The target is the ApeI dehydratase-like domain-containing protein from Gammaproteobacteria.

Target sequence: MNPAAHATVLRIAANHPSLPGHFPGQPIVPGVVLIDCVLQEAERWLQRPVHVLALPNAKFTAPLLPDQAAELQLKLDADELRFTLSRDGAALAQGLFRIAPMGNAAA

Starting design, a nanobody: EVQLVESGGGLVQAGDSLRLSCTASGRTISDYLVAWFRQAPGKEREFVSVIIIRIGITDYADSVRGRFSISADSAKNTVYLQMNSLKPEDTAVYYCAVSDIVSMDEDELKESVDHWGQGTQVTVSS

This is the structural model for those sequences.
């Protein structure tokens, strides 16, 4: 099976409803919100629901602030969905989801 | 500012069940990675279980897998640890923990914890 890959830009607006709701000082986008957004982009890319079975690894190395753009790279190989988030060449986060084998949205 | 309150600990017999609760105030608990750790006398604090509520992911230490179950009730801003088939070696203070970052490495997670609860004692007698 050939790996598939996708690249896009991810940005979470400061007033986005999924953020915790206010900005005392210098708020960051919480890691679990970033993961939720990554999965939403994966569903848009794959044109099907993505059912996550496990998150065997994830590493967050730098924060993303609201309204900052990040480059998102997605790679799907069988049931392994890999992501990398970066900004200006610097790593922000990376991880691996194990997803349900419901097949592709069309299959 | 988030505050975490654990409850549900106690003295039980081997084979019994207990359910621990961790209730957050000040912040929505689903905005965090939520974990349970435990510390037995004379030992380091060790990972027990983790939940990422928004995506429905859970994981467990090998020593508790199949016996413990982590869950959440978002309406009550609460995470639970259901502990079944308890053994004397499960005796420990159990801590609820939250992190703004996500790490699935137990040591990195422990070091990245933003807030700890005060802990609840679980004692399992033979």
């Amino acid at each position: 099976m050939n790996p598939a890959a996708h690249a896009t830009v991810l940005r979470i607006a400061a007033n986005h409803p999924s953020l915790p709701g206010h900005f005392p000082g210098q708020p960051i986008v919480p890691g679990v919100v970033l993961i939720d957004c990554v999965l939403q982009e994966a569903e848009r890319w794959l044109q099907r629901p993505v059912h996550v079975l496990a998150l065997p690894n994830a590493k967050f190395t730098a924060p993303l602030l609201p309204d900052q753009a990040a480059e998102l790279q997605l790679k799907l190989d069988a049931d392994e969905l890999r992501f990398t988030l970066s900004r200006d060449g610097a790593a922000l986060a990376q991880g691996l989801f194990r997803i349900a084998p419901m097949g592709n949205a069309a299959a | 500012e988030v505050q975490l309150v654990e409850s549900g600990g106690g003295l039980v017999q081997a084979g019994d069940s207990l359910r621990l609760s961790c209730t957050a105030s000040g912040r929505t608990i689903s905005d965090y990675l939520v974990a349970w750790f435990r510390q037995a006398p004379g030992k380091e604090r060790e990972f027990v279980s983790v939940i990422i509520i928004r995506i429905g992911i859970t994981d467990y230490a090998d020593s508790v897998r199949g016996r413990f179950s982590i869950s959440a009730d978002s309406a009550k801003n609460t995470v639970y640890l259901q502990m079944n088939s308890l053994k004397p070696e499960d005796t420990a203070v159990y801590y609820c923990a939250v992190s703004d970052i996500v790490s699935m490495d137990e040591d990195e997670l422990k070091e990245s914890v933003d807030h700890w609860g005060q802990g609840t004692q679980v004692t399992v007698s033979s």

Every structure and every outcome described here comes from computation; nothing has been measured at the bench.

The first mutant is D31F/V102F, with residues numbered straight along the chain. Position 31 lies in the binder's CDR1 and position 102 in its CDR3. The pair scores above the baseline, which at this point is the starting design, so both mutations are carried forward. Asp31 makes only slight contact with the target's Pro20, Pro30 and Val32, whereas Phe31 rests against Pro17 and Ser18. Val102 already sits against Gly31, Val32, Ile35 and Phe60 of the target; Phe102 keeps all four and adds a backbone-to-backbone hydrogen bond with Phe60. Nearby, Ile101 now reaches Ile28 and Ser103 reaches Lys59, though Met104 loses Pro56. A plausible reason for the gain is that larger aromatic side chains cover more of this largely nonpolar surface. Because the mutations arrive together, their shares can't be separated.

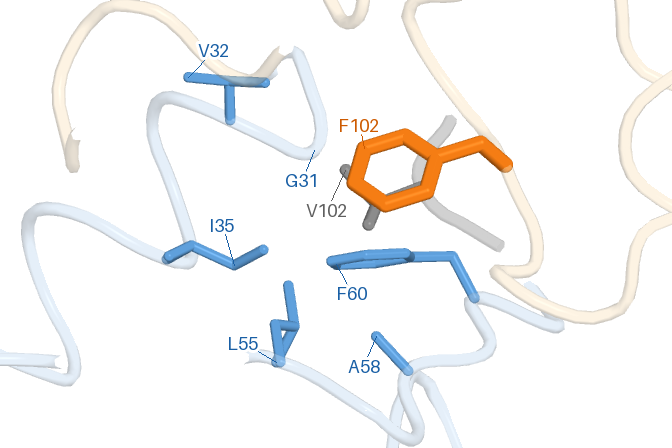
V102F with target residues Gly31, Val32, Ile35, Leu55, Ala58 and Phe60; the old side chain is gray, the new one orange and the target blue. Throughout, dashed lines are the polar contacts of just the one model drawn; a bond that most other predictions lack is treated as absent in the text.

Next door in CDR3, S103W replaces a small polar residue with the largest aromatic one. This mutant scores below the baseline, which stays as it was. Ser103 sits against the target's Lys59; Trp103 turns up against Phe60 instead. Tyr32 gains Pro30, but Phe102 loses both its contact with Gly31 and its backbone hydrogen bond with Phe60, and Met104 loses Leu55. The likely problem is bulk: the new ring seems to gain its contact at its neighbors' expense.

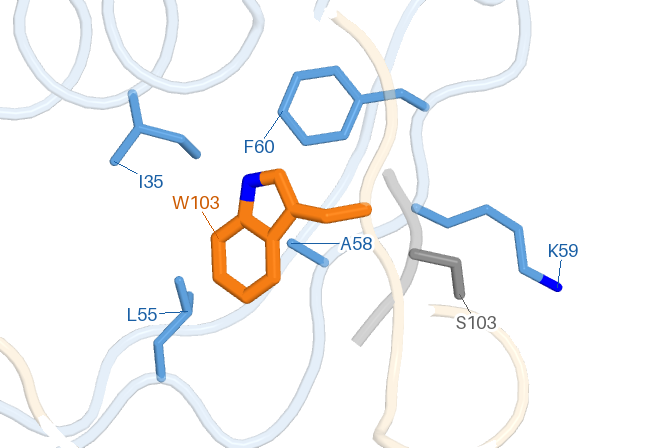
S103W with target residues Ile35, Leu55, Ala58, Lys59 and Phe60.

I55L moves to CDR2, where the binder's Ile55 lies against Ile35 and Leu39 on a target helix. It scores far below the baseline and is dropped. Leu55 keeps Ile35 but loses Leu39. Around it, Arg54 loses Val32, Ile57 loses Ala54 and Ile101 loses Ile28, with only a Tyr32 contact to Pro30 in return. Leucine and isoleucine are equally greasy and the same size, so the shape of the side chain probably matters here.

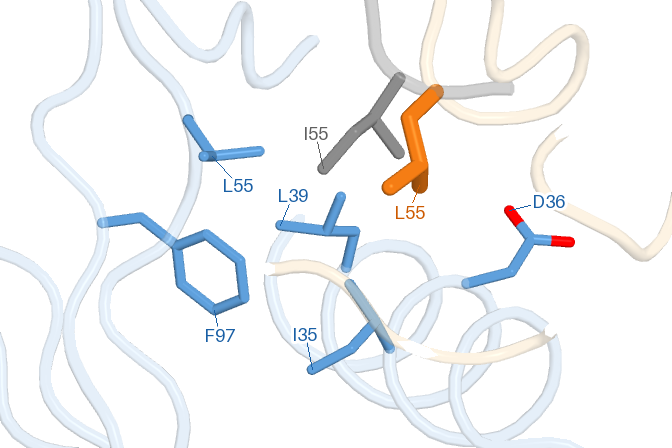
I55L with target residues Ile35, Asp36, Leu39, Leu55 and Phe97.

With S103Q, position 103 receives a longer polar side chain. The mutant scores below the baseline, so Ser103 remains. On contacts alone this is puzzling: Gln103 still touches the target's Lys59, and its side chain adds a hydrogen bond to the backbone of Phe60. No other contact is lost, so the contacts don't explain the drop. It is a useful reminder that an extra hydrogen bond doesn't guarantee a better predicted binder.

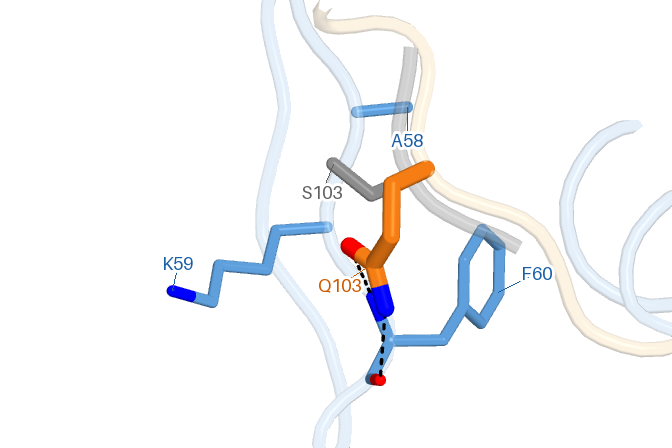
S103Q with target residues Ala58, Lys59 and Phe60.

S30Y/S103G pairs a larger residue in CDR1 with the smallest possible one in CDR3. The double mutant scores below the baseline, and neither mutation is kept. Ser30 only grazes the target's Val32, and Tyr30 finds no lasting contact. Gly103, having no side chain, gives up Lys59. The whole binder also shifts on the target, and Ile57 loses Ala54, Ile101 loses Ile28 and Phe102 loses Gly31. Losing the Ser103 contact may contribute, but the pairing hides which mutation does the harm.

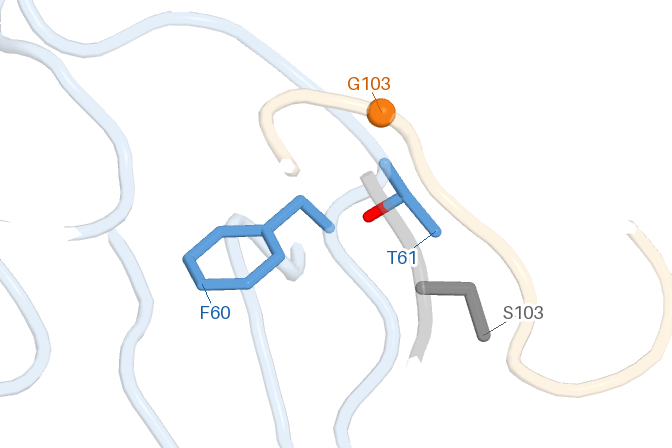
S103G with target residues Phe60 and Thr61, the old binder laid onto the new pose.

Y32N/L33I changes two neighbors in CDR1, both of which touch the target's Val32 only lightly in the baseline. The mutant scores far below the baseline, which is unchanged. The model doesn't settle on a reliable placement for it, so there are no new contacts to interpret. Asparagine is smaller and more polar than tyrosine, which may suit this nonpolar neighborhood poorly, but L33I could be equally responsible.

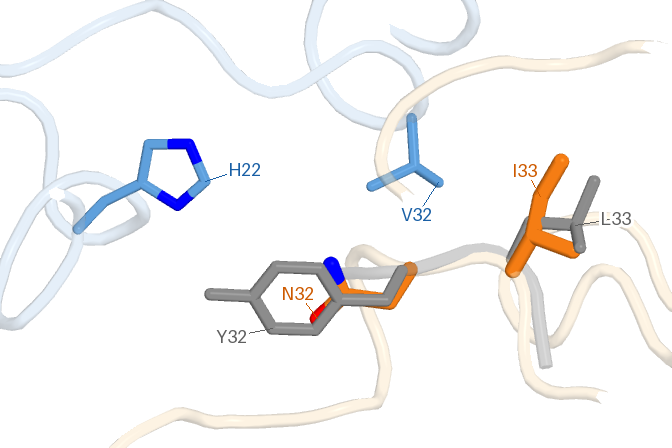
Y32N and L33I with target residues His22 and Val32.

I55W returns to CDR2 and puts a large aromatic residue against the helix. It scores far below the baseline, so Ile55 stays. Trp55 actually touches more of the target than Ile55 does, keeping Ile35 and Leu39 while adding Val32 and Pro56. Yet the binder shifts, and CDR3 pays: Ile101 loses Ile28, Phe102 loses its backbone hydrogen bond with Phe60, and Ser103 loses Lys59. Tryptophan is probably too big for this spot, so its local gains come with losses elsewhere.

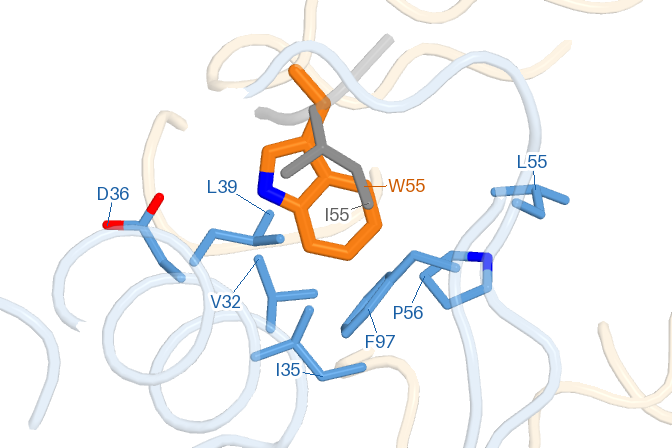
I55W with target residues Val32, Ile35, Asp36, Leu39, Leu55, Pro56 and Phe97.

R54A/D100E combines a CDR2 mutation with one in CDR3. The double mutant scores far below the baseline and is set aside. In the baseline, Arg54 sits against the target's Val32 and forms a salt bridge with Asp36, while Asp100 makes a backbone-to-backbone hydrogen bond with Gly31. No trustworthy pose emerges for the mutant, so its contacts can't be compared. Alanine has no charge to pair with Asp36, which is a likely part of the trouble, though D100E isn't cleared of blame.

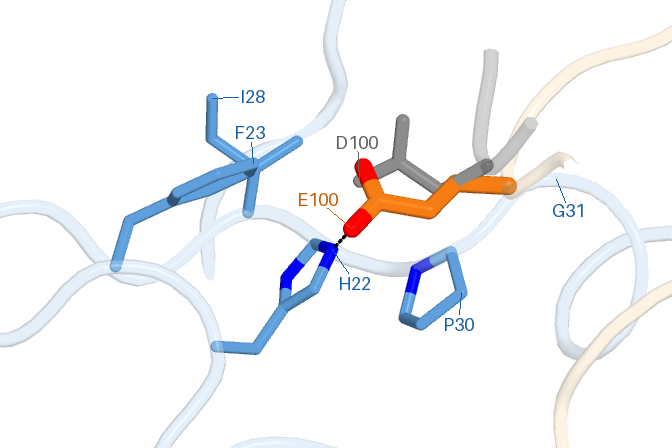
D100E with target residues His22, Phe23, Ile28, Pro30 and Gly31.

I55M tries a flexible, unbranched side chain against the same helix. It scores below the baseline, though the drop is smaller than with leucine or tryptophan. Met55 holds on to both Ile35 and Leu39. Elsewhere, Phe31 gains His16, and Tyr32 gains Pro30 and a side-chain hydrogen bond to the backbone of Ser18. Against that, Ile52 and Arg54 both lose Val32, and Ile57 loses Ala54. Methionine's floppier chain may hold this part of CDR2 less firmly than branched isoleucine does.

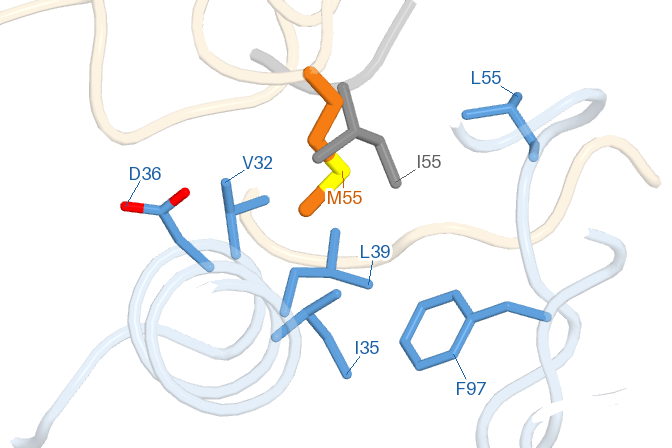
I55M with target residues Val32, Ile35, Asp36, Leu39, Leu55 and Phe97.

I101L makes a subtle swap in CDR3, one nonpolar residue for another of equal size. The mutant scores above the baseline and becomes the new one. Ile101 lies against the target's Ile28 and Phe60; Leu101 keeps both and also reaches Pro63. Leucine branches farther out along its side chain, which probably helps it make that extra contact. The same kind of swap fails at position 55, so neither residue is better in general; the local surroundings decide.

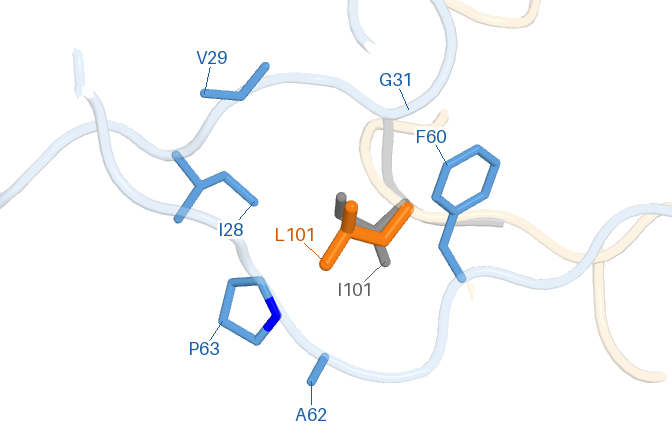
I101L with target residues Ile28, Val29, Gly31, Phe60, Ala62 and Pro63.

L101I/S103T undoes the previous mutation and adds a methyl group at position 103. This mutant scores far below the baseline, which keeps Leu101 and Ser103. Those residues touch Ile28, Phe60 and Pro63, and Lys59, respectively, but the mutant has no dependable pose from which to read replacements. Returning to isoleucine should cost something, given the preceding result. The drop looks larger than that step alone, so threonine may add to it, but this pairing can't prove it.

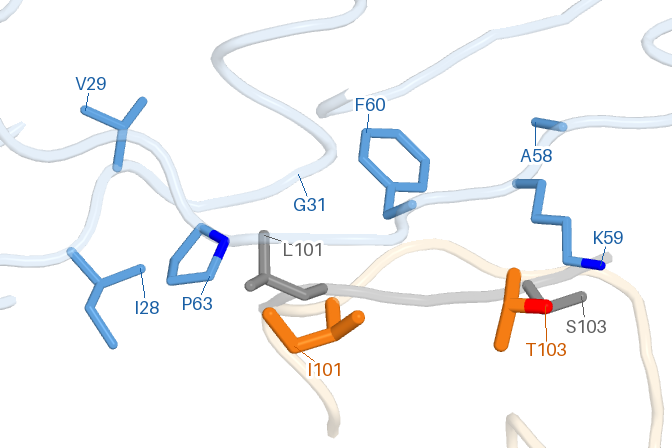
L101I and S103T with target residues Ile28, Val29, Gly31, Ala58, Lys59, Phe60 and Pro63.

D100W replaces a charged CDR3 residue with a large aromatic one. It scores above the baseline and is carried forward. Asp100 contributes only its backbone hydrogen bond with the target's Gly31. Trp100 retains that bond, lies against His22, Phe23, Ile28 and Pro30, and uses its side chain to hydrogen-bond to the backbone of Ile28. Leu101 loses Ile28 and Phe102 loses Ile35, but the trade appears favorable, probably because a broad aromatic ring suits this mostly nonpolar patch better than a charged carboxylate.

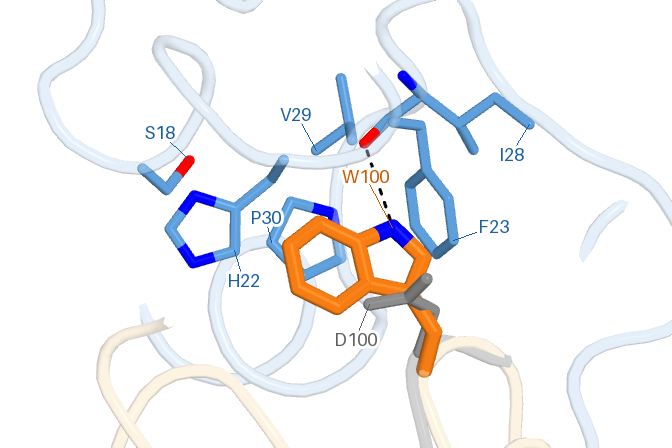
D100W with target residues Ser18, His22, Phe23, Ile28, Val29 and Pro30.

G26A/L101G makes one small change in CDR1 and strips a side chain from CDR3. The double mutant scores far below the baseline, so neither mutation is adopted. Position 26 has no lasting contact with the target before or after. Leu101 sits against Phe60 and Pro63, while Gly101 only brushes Gly31, Val32 and Phe60. Phe31 gains His16 and Phe102 gains Ile35, but Trp100 loses its hydrogen bond to Ile28. The missing leucine side chain is the likelier cause, although the pairing leaves some doubt.

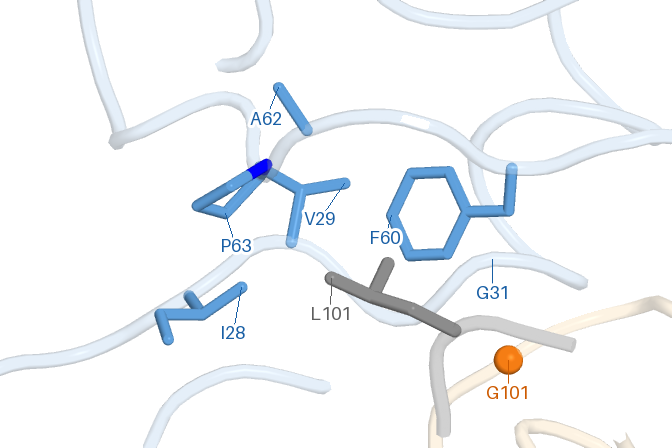
L101G with target residues Ile28, Val29, Gly31, Phe60, Ala62 and Pro63.

R27K exchanges one positively charged CDR1 residue for another. The mutant scores level with the baseline, and Arg27 is retained. Arg27 sits against the target's Gly21 and His22, and its side chain hydrogen-bonds to the backbone of Gly21. Lys27 keeps the two contacts but loses the hydrogen bond, while Trp100 picks up Ser18. Since both residues are long and positively charged, the change is a mild one, and that hydrogen bond seems to count for little in the prediction.

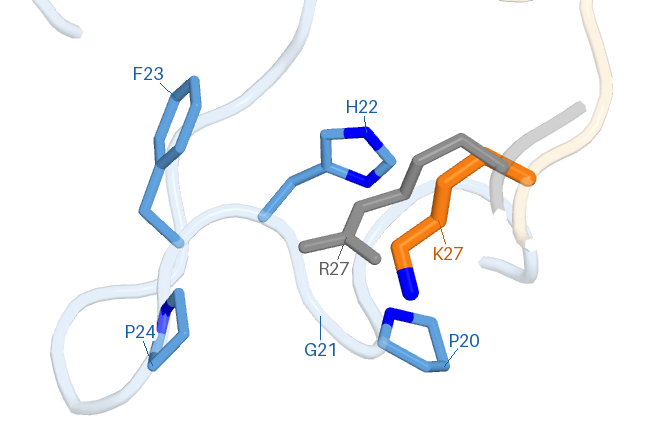
R27K with target residues Pro20, Gly21, His22, Phe23 and Pro24.

W100Y/F102P alters two of the CDR3 aromatics. It scores far below the baseline, which is left alone. Tyr100 still meets His22, Phe23 and Pro30, and its backbone hydrogen-bonds with both Gly31 and Val32, but it loses Ile28 entirely. Pro102 touches Gly31, Val32, Ile35 and Phe60 without the backbone hydrogen bond to Phe60. Phe31 gains His16 and Arg54 gains a contact with Asp36; Ile55 loses Ile35, Leu101 loses Pro63 and Met104 loses Asn57. Less aromatic surface at the two positions may explain the drop, but not which mutation matters more.

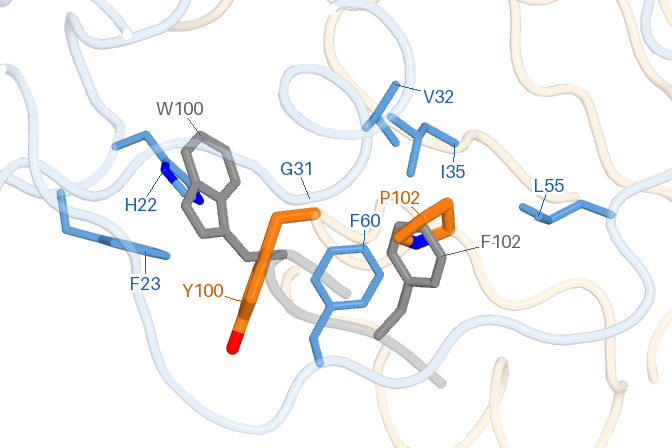
W100Y and F102P with target residues His22, Phe23, Gly31, Val32, Ile35, Leu55 and Phe60.

R54Y/F102M again joins CDR2 and CDR3. The double mutant scores far below the baseline, so Arg54 and Phe102 stay. Tyr54 lies against Val32, Val33 and Asp36 but can't replace arginine's salt bridge with Asp36. Met102 only skims Ala58, Lys59 and Phe60, losing Gly31, Val32 and the backbone hydrogen bond. Val50 gains Leu55, Ile55 trades Leu39 for Asp36, Ile57 trades Ala54 for Pro56, and Trp100 loses its hydrogen bond to Ile28. The lost positive charge is a probable factor, but F102M may matter just as much.

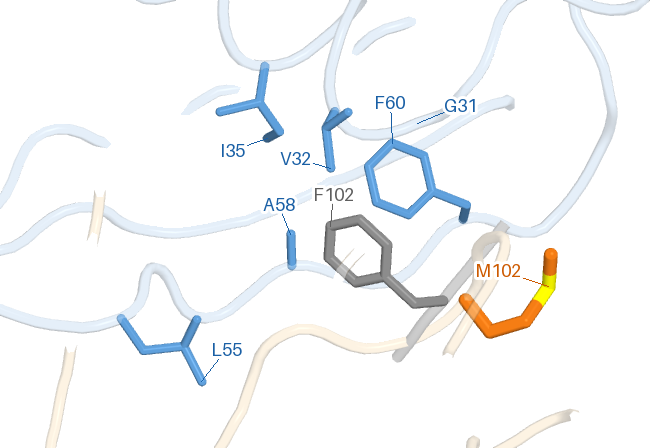
F102M with target residues Gly31, Val32, Ile35, Leu55, Ala58 and Phe60.

The best design is therefore the baseline carrying D31F, D100W, I101L and V102F, and it scores far above the starting nanobody.

Best design: EVQLVESGGGLVQAGDSLRLSCTASGRTISFYLVAWFRQAPGKEREFVSVIIIRIGITDYADSVRGRFSISADSAKNTVYLQMNSLKPEDTAVYYCAVSWLFSMDEDELKESVDHWGQGTQVTVSS

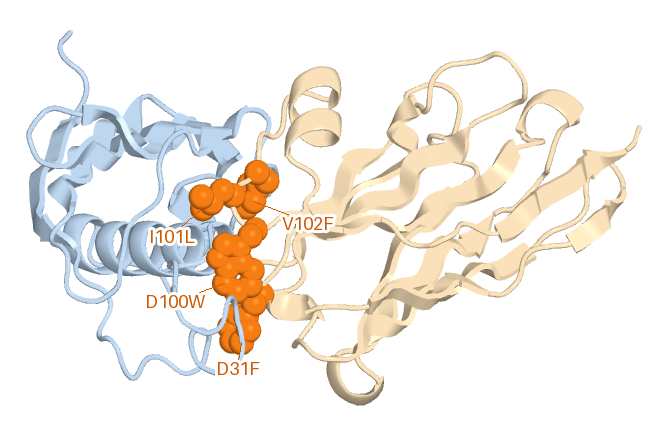
The whole complex, with the target pale blue, the binder pale orange and the side chains that differ from the start shown as orange spheres.

What does this target want from a binder? The predictions favor a CDR3 with a run of large nonpolar residues: Trp100 over the loop around His22, Phe23, Ile28 and Pro30; Leu101 against Phe60 and Pro63; and Phe102 against Gly31, Val32 and Phe60. Tryptophan beats aspartate at 100 and leucine beats isoleucine at 101 in single mutants. The case for Phe102 is less direct, because it arrived with Phe31 and its replacements were tested only in pairs.

In CDR2, the predictions favor isoleucine at position 55, against Ile35 and Leu39. Leucine, methionine and tryptophan all score lower on their own, so greasiness alone isn't enough. Arginine looks best at position 54, where its positive charge meets Asp36, although both replacements were tested alongside another mutation.

Position 103 favors a small serine near Lys59. Tryptophan and glutamine score lower alone, and glycine and threonine do so in pairs. At position 27, arginine and lysine are predicted to be equivalent. Tyr32 and Leu33 are best left alone, though only a joint change tests them.

The things to avoid follow from this: bulk at 55 or 103, loss of the side chain at 101, and probably loss of the positive charge at 54. A new contact is worth little if neighboring loops must give up theirs to make it.